# A nanobody against a plasmid stabilization protein

The target was a bacterial plasmid stabilization protein, or possibly one domain of it.

Target sequence: MNRSFRPEPEASVELEHAALWYEHERPGLGAEFLDAIDATLDRIAQWPDAAPRVGGLPSDVPARRAPVSGFPYHIAYLVMPAAIRILAFAHDNREPGYWFSRVKG

The site lay largely on helices, where hydrophobic Leu15, Leu20, Leu34 and Leu41 mingled with acidic Glu16, Glu23, Glu32 and Asp38. Strand residues Phe5, Pro7 and Phe89 and a loop at 26–28 also contributed.

Starting nanobody: EVQLQESGGGLVQAGGSLRLSCAASGSTISDNSMGWYRQAPGKQREVVAVINSSGSAPYVDSVKGRFTISRDNAKNTVYLQMNSLKPEDTAVYYCNVLLPGLSLGGEWGKGTLVTVSS

In silico complex, binder last:
């Protein structure tokens, strides 16, 4: 099954702000962060059911989280028949579940 | 899959302006976050500006207030308006998709060279 990614608006903002924050820390680091994100999305596309489930959501909302190698981030996502919704690009230190309301989209 | 073609670069005097274009073909980019990057000789590629599908556009500090990223979804094109150019802005400029799908097999284009003379 060939699925496209569908990022939530809030997730897109998170990605953009993180990339620019890393770029400010060191020239080129934002680009490295985005490369790590791409690698994680590639793994999600290949094995959408491999990442751990996110706890604390209703049983009919089987969202998963995938760690971003080399950065303190993970991608929260939900597999749909024709798409993979990206719910969050979440920093590992943020309150778990801060993005849960996005599942209603 | 999407193909991206950068254009609009050239030689310009410091203080001048250029508008870069990133035309997409093969797929619609209206739902994608897009970014402009640059790479100067001997340096890492760096992010310059990003724009999401709703038009929100954050920038790195070094270009904030001077560069404006925009999109025209009817033309399937993203732009970078560069004003008050400095010699430090000299680089090859590239566009690419930040999210999603297309980055799984996408390649960087040739870019467009911007040279800012003092």

Numbering runs sequentially along each chain, without an antibody scheme. All structures and effects described here were computed, not measured. Each mutant was made from the working design, the best so far, and compared with it.

## CDR3 and the target's Asp38

The first mutant, P100T, replaced a CDR3 proline that had no steady contact with the target. Modelled in the complex, it seemed about the same as a binder and was set aside. Thr100 found no partner either, although the binder's Asn52 gained a hydrogen bond to the target's Glu16.

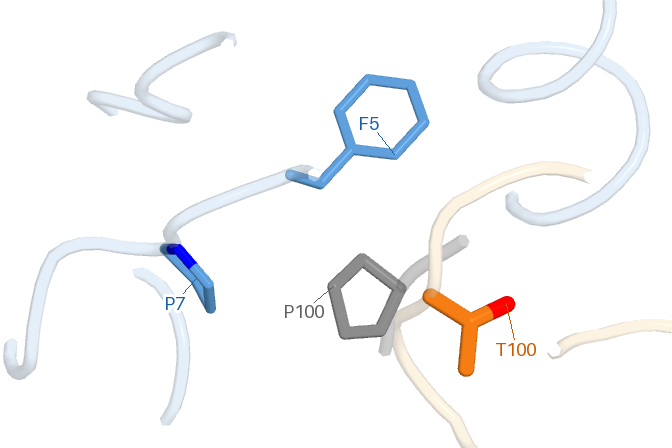
P100T near target Phe5 and Pro7, with the old side chain gray, the new one orange and target residues blue. The close-ups each come from a single predicted structure, whose polar contacts are dashed; the description keeps to bonds found in a majority of the models.

The next paired P100T with I51A, at a CDR2 isoleucine that only grazed the target's Glu16. Predicted binding moved neither up nor down, and the starting design stayed. Neither new residue held a steady contact, suggesting that Ile51 contributed little directly.

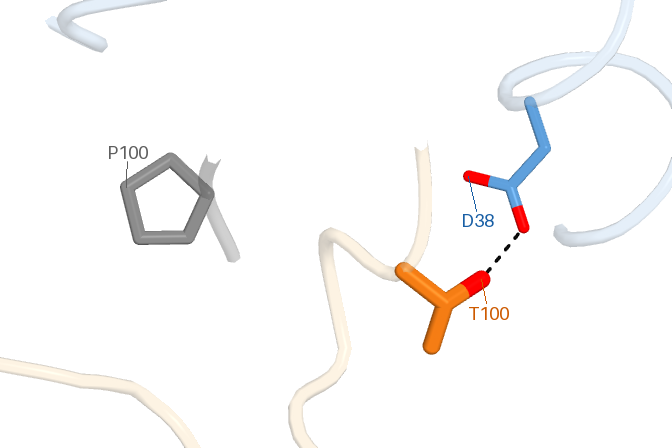
P100T near target Asp38, with the old binder laid onto the new pose.

P100R put arginine in place of the same unengaged proline. The modelled association improved, and this became the working design. Arg100 formed salt bridges with the target's Asp35 and Asp38, and also met Asp38 through packing and a backbone hydrogen bond. A long, positive side chain evidently suited this acidic patch.

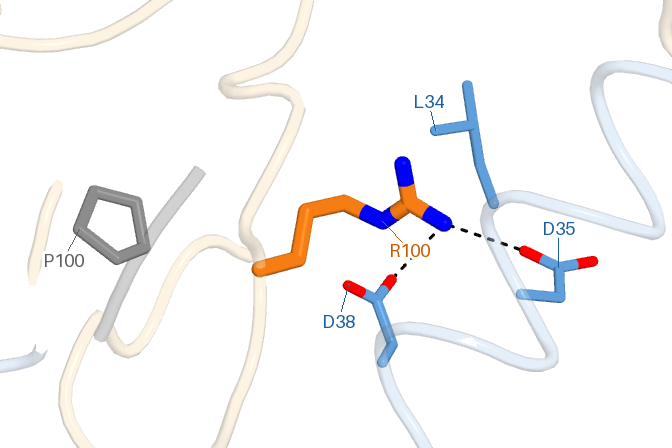
P100R with target Leu34, Asp35 and Asp38, the old binder laid onto the new pose.

I51K and R100K together replaced the peripheral isoleucine and the salt-bridging arginine. The predicted complex weakened, and the pair was dropped. Lys51 made no steady contact, while Lys100 kept only the backbone hydrogen bond to Asp38. Lysine may have been a poor substitute for arginine's broad guanidinium group, though either replacement could have been responsible.

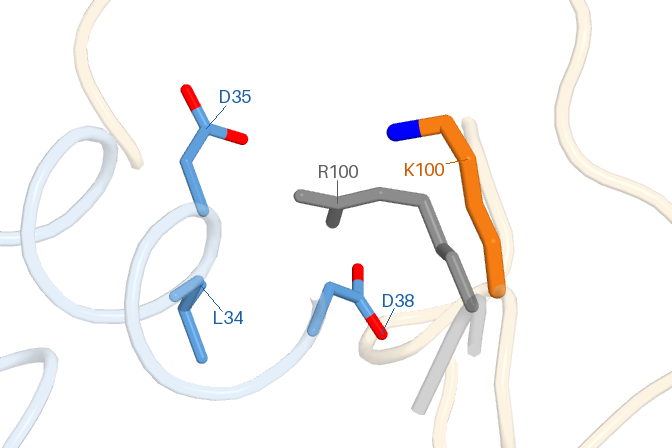
R100K with target Leu34, Asp35 and Asp38.

## The surface around the target's Glu16

L98Y enlarged a CDR3 leucine that rested against the target's Leu15, Glu16 and Leu34. In predicted binding, this was a step backward. Tyr98 kept the leucine contacts but left Glu16. The binder's Leu99 gained a backbone hydrogen bond to target Asp38, yet its Ser33 lost the bond to Glu16, and its Val50 and Arg100 lost packing. The ring probably unsettled its neighbours, and Leu98 was retained.

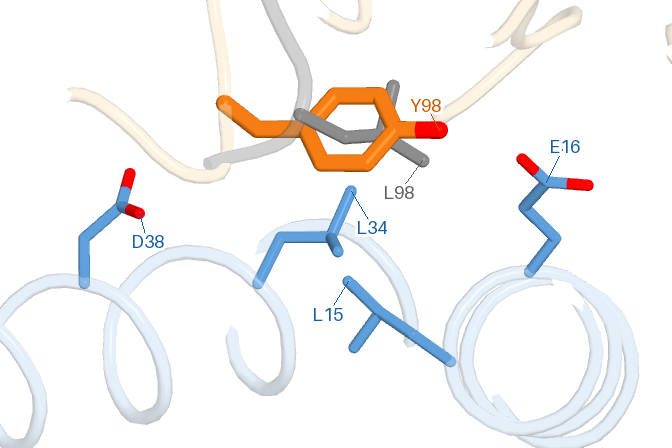
L98Y with target Leu15, Glu16, Leu34 and Asp38.

N52G removed a CDR2 side chain that packed against and hydrogen-bonded to the target's Glu16. Computed binding went up, and the replacement joined the working design. Gly52 hardly reached Glu16, so the contacts did not explain the gain. Relief of crowding or greater backbone freedom may have contributed.

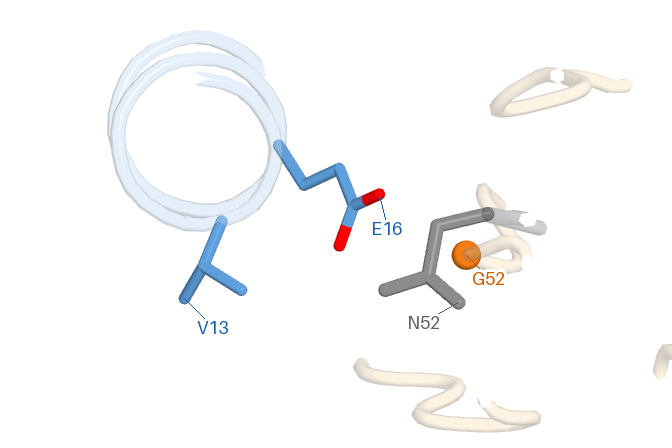
N52G with target Val13 and Glu16.

V50R replaced a CDR2 valine lying against the target's Glu16 and Leu20. The modelled mutant appeared a far weaker binder and was discarded. Arg50 formed a salt bridge with Glu16 and reached target Leu34, but the pose shifted. Some packing was gained, while the binder's Ser33, Gln44 and Glu46 lost theirs. The new charge pair apparently could not pay for fitting so long a side chain here.

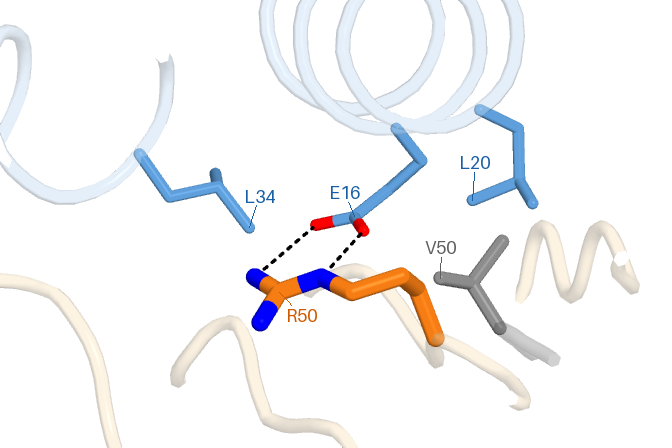
V50R with target Glu16, Leu20 and Leu34.

S33I and S103T came together. In the binder, CDR1 Ser33 had hydrogen-bonded to and packed against the target's Glu16, while CDR3 Ser103 merely brushed the target's Ser4. Per the model, binding fell steeply, and neither was kept. Ile33 packed against target Ser12 and Leu15, and Thr103 against target Arg3 and Ser4, but the binder's Leu98 lost contact with Glu16. Depriving that carboxylate of the serine hydroxyl was a plausible cause, although the pairing left this unproven.

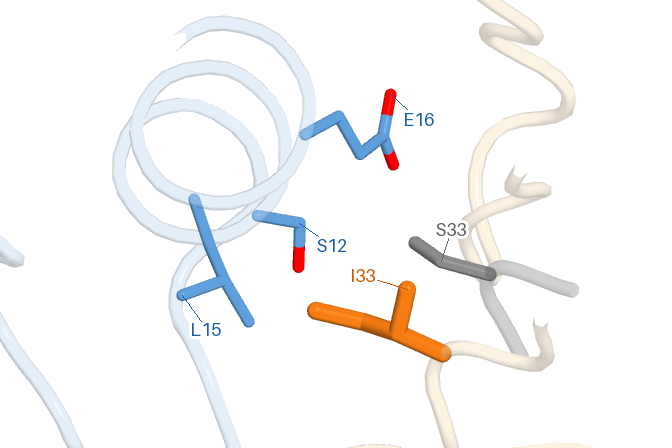
S33I with target Ser12, Leu15 and Glu16.

## Contacts in CDR3 and CDR2

R100S shortened the arginine, which in the current model packed against the target's Asp38 and shared a backbone hydrogen bond with it. The predicted association deteriorated, so Arg100 stayed. Ser100 kept that bond and added another to Asp38, but lost the packing. Hydrogen bonding alone seemed unable to replace arginine's reach and charge.

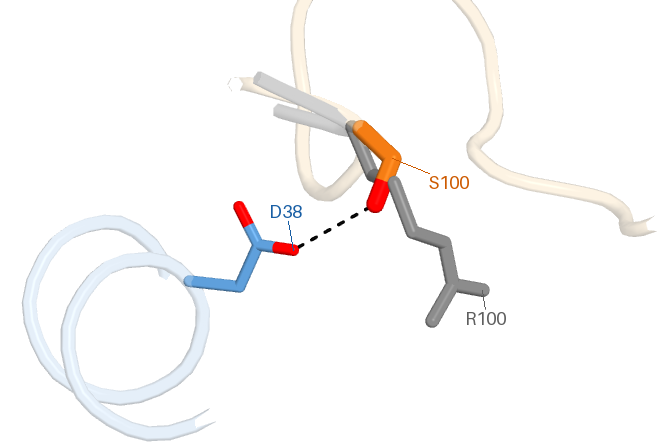
R100S with target Asp38.

T28S and P58L changed a CDR1 threonine with no steady contact and a CDR2 proline that only skimmed the target's Leu20. The computed complex strengthened, and both entered the working design. Ser28 remained unengaged, whereas Leu58 lay across target Glu16, His17 and Leu20. Fuller coverage of this helix was the likelier explanation, though neither replacement was tried alone.

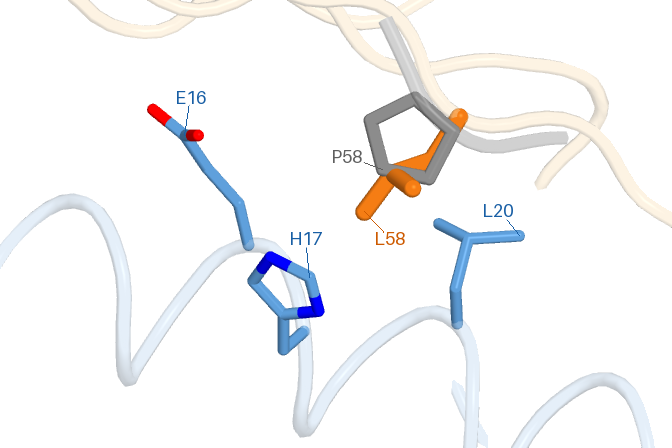
P58L with target Glu16, His17 and Leu20.

L58Y then exchanged that leucine, with its packing along the helix, for an aromatic residue. In predicted binding this was neither a gain nor a loss, and Leu58 remained. Tyr58 covered the same residues and added hydrogen bonds to the target's Glu16 and His17. These may only have repaid the cost of taking polar groups out of water.

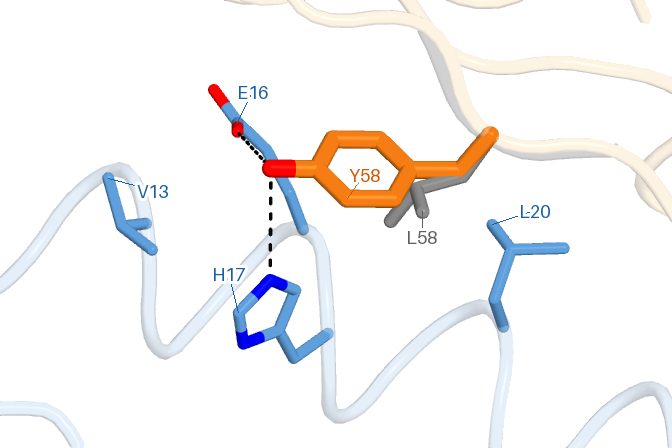
L58Y with target Val13, Glu16, His17 and Leu20.

## The CDR3 loop and its surroundings

G101L and L102D altered adjacent binder residues. Gly101 had lightly touched the target's Phe5, Asp38 and Leu41, and Leu102 had packed against Phe5. Modelled binding stayed put, as did the working design. Leu101 packed against Phe5 and Leu41, and the binder's Ser103 reached target Asp42, but Asp102 sat close to the like-charged Asp38. The effects might have cancelled, or each might have been small.

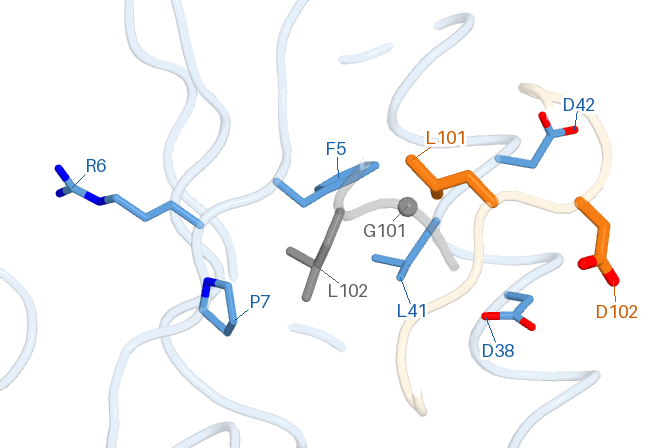
G101L and L102D with target Phe5, Arg6, Pro7, Asp38, Leu41 and Asp42.

L98V and R100Y replaced the leucine packed against the target's Glu16 and Leu34 and the arginine now salt-bridged to Asp38. The mutant was modelled as a much weaker binder and was dropped. Val98 scarcely reached target Leu15, Tyr100 had no steady partner, and the pose shifted, costing packing at the binder's Gln44, Val47 and Leu99. Two anchors had seemingly gone at once, and their shares could not be separated.

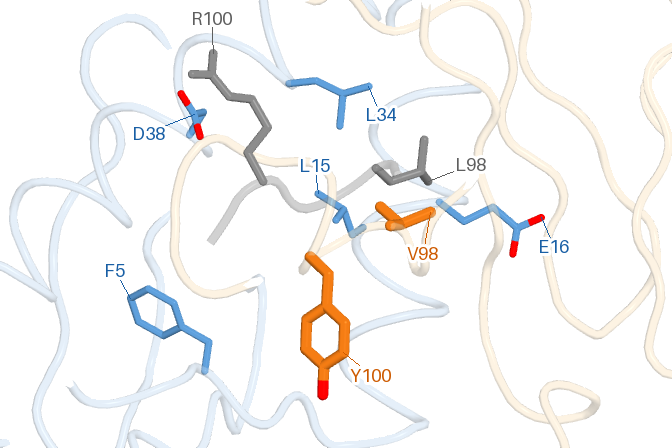
L98V and R100Y with target Phe5, Leu15, Glu16, Leu34 and Asp38.

## CDR1 and the glycines of CDR2 and CDR3

S33L, on its own, replaced the serine hydrogen-bonded to the target's Glu16. Predicted binding dropped sharply, and Ser33 stayed. The complex could not be modelled with confidence, so no new contacts could be assigned. Together with the isoleucine mutant, this suggested that the position needed a small polar side chain.

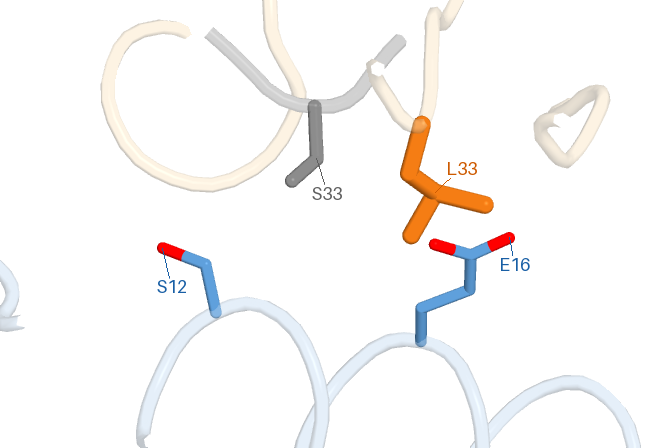
S33L with target Ser12 and Glu16.

G101L was next made alone, at the glycine lightly touching the target's Phe5, Asp38 and Leu41. The computed association held about level, and the glycine was kept. Leu101 again packed against Phe5 and Leu41, while the binder's Leu99 lost Leu41, apparently trading one contact for another. By comparison, L102D had probably cost little in the earlier pair.

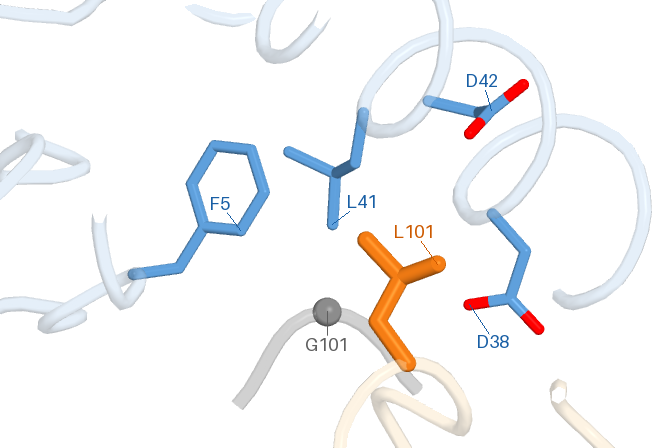
G101L with target Phe5, Asp38, Leu41 and Asp42.

G52R and G101N added side chains to the glycine just touching the target's Glu16 and the one near Asp38. The predicted complex weakened greatly, and neither was adopted. Arg52 formed a salt bridge with Glu16 and a hydrogen bond to target His17, and Asn101 bonded to the Asp38 backbone. However, the binder's Val47 lost target Gly30, and its Leu99 lost Leu41. Crowding at position 52 would fit the earlier gain from glycine, but Asn101 could also have been responsible.

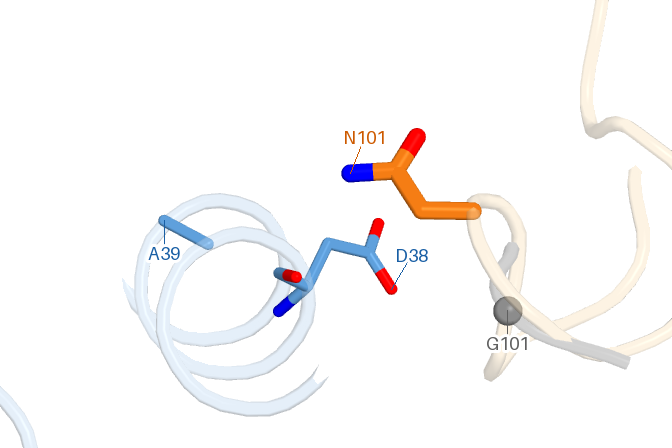
G101N with target Asp38 and Ala39, the old binder laid onto the new pose.

## What the target wanted from a binder

The best design carried T28S, N52G, P58L and P100R. It was predicted to bind far better than the start, with a confidently modelled interface.

Final nanobody: EVQLQESGGGLVQAGGSLRLSCAASGSSISDNSMGWYRQAPGKQREVVAVIGSSGSALYVDSVKGRFTISRDNAKNTVYLQMNSLKPEDTAVYYCNVLLRGLSLGGEWGKGTLVTVSS

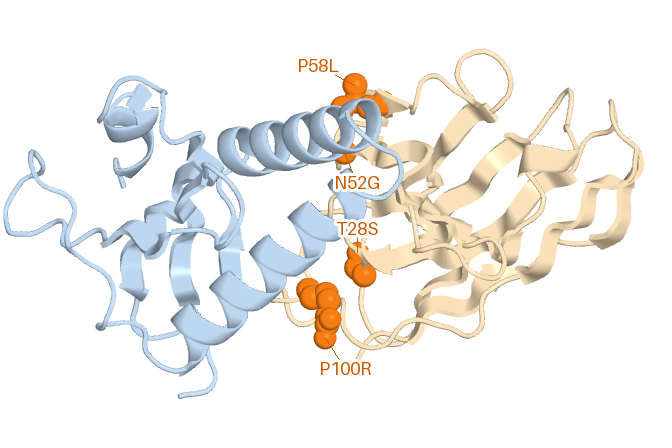
The whole final complex, with the target pale blue, the binder pale orange and side chains that differ from the start as orange spheres.

The predictions favored arginine at binder position 100, facing the target's Asp38. Around the target's Glu16 they favored a close fit: small, polar Ser33, compact Val50, glycine at 52 and leucine at 98. Leucine or tyrosine at 58 covered the helix about equally well.

The binder's Leu99 supplied hydrophobic packing against target Pro7, Leu15, Leu41 and Phe89. Framework residues Tyr37, Gln44, Val47 and Val60 met the target between Glu23 and Leu34, and the Tyr59 backbone bonded to target His24, but none of these positions was varied.

The predictions disfavored bulky hydrophobes at 33, tyrosine at 98 and giving up Arg100, while leucine at 101 brought no gain. They also argued against crowding arginine beside the target's Glu16, since both mutants that did so made the salt bridge yet lost packing elsewhere and fared far worse.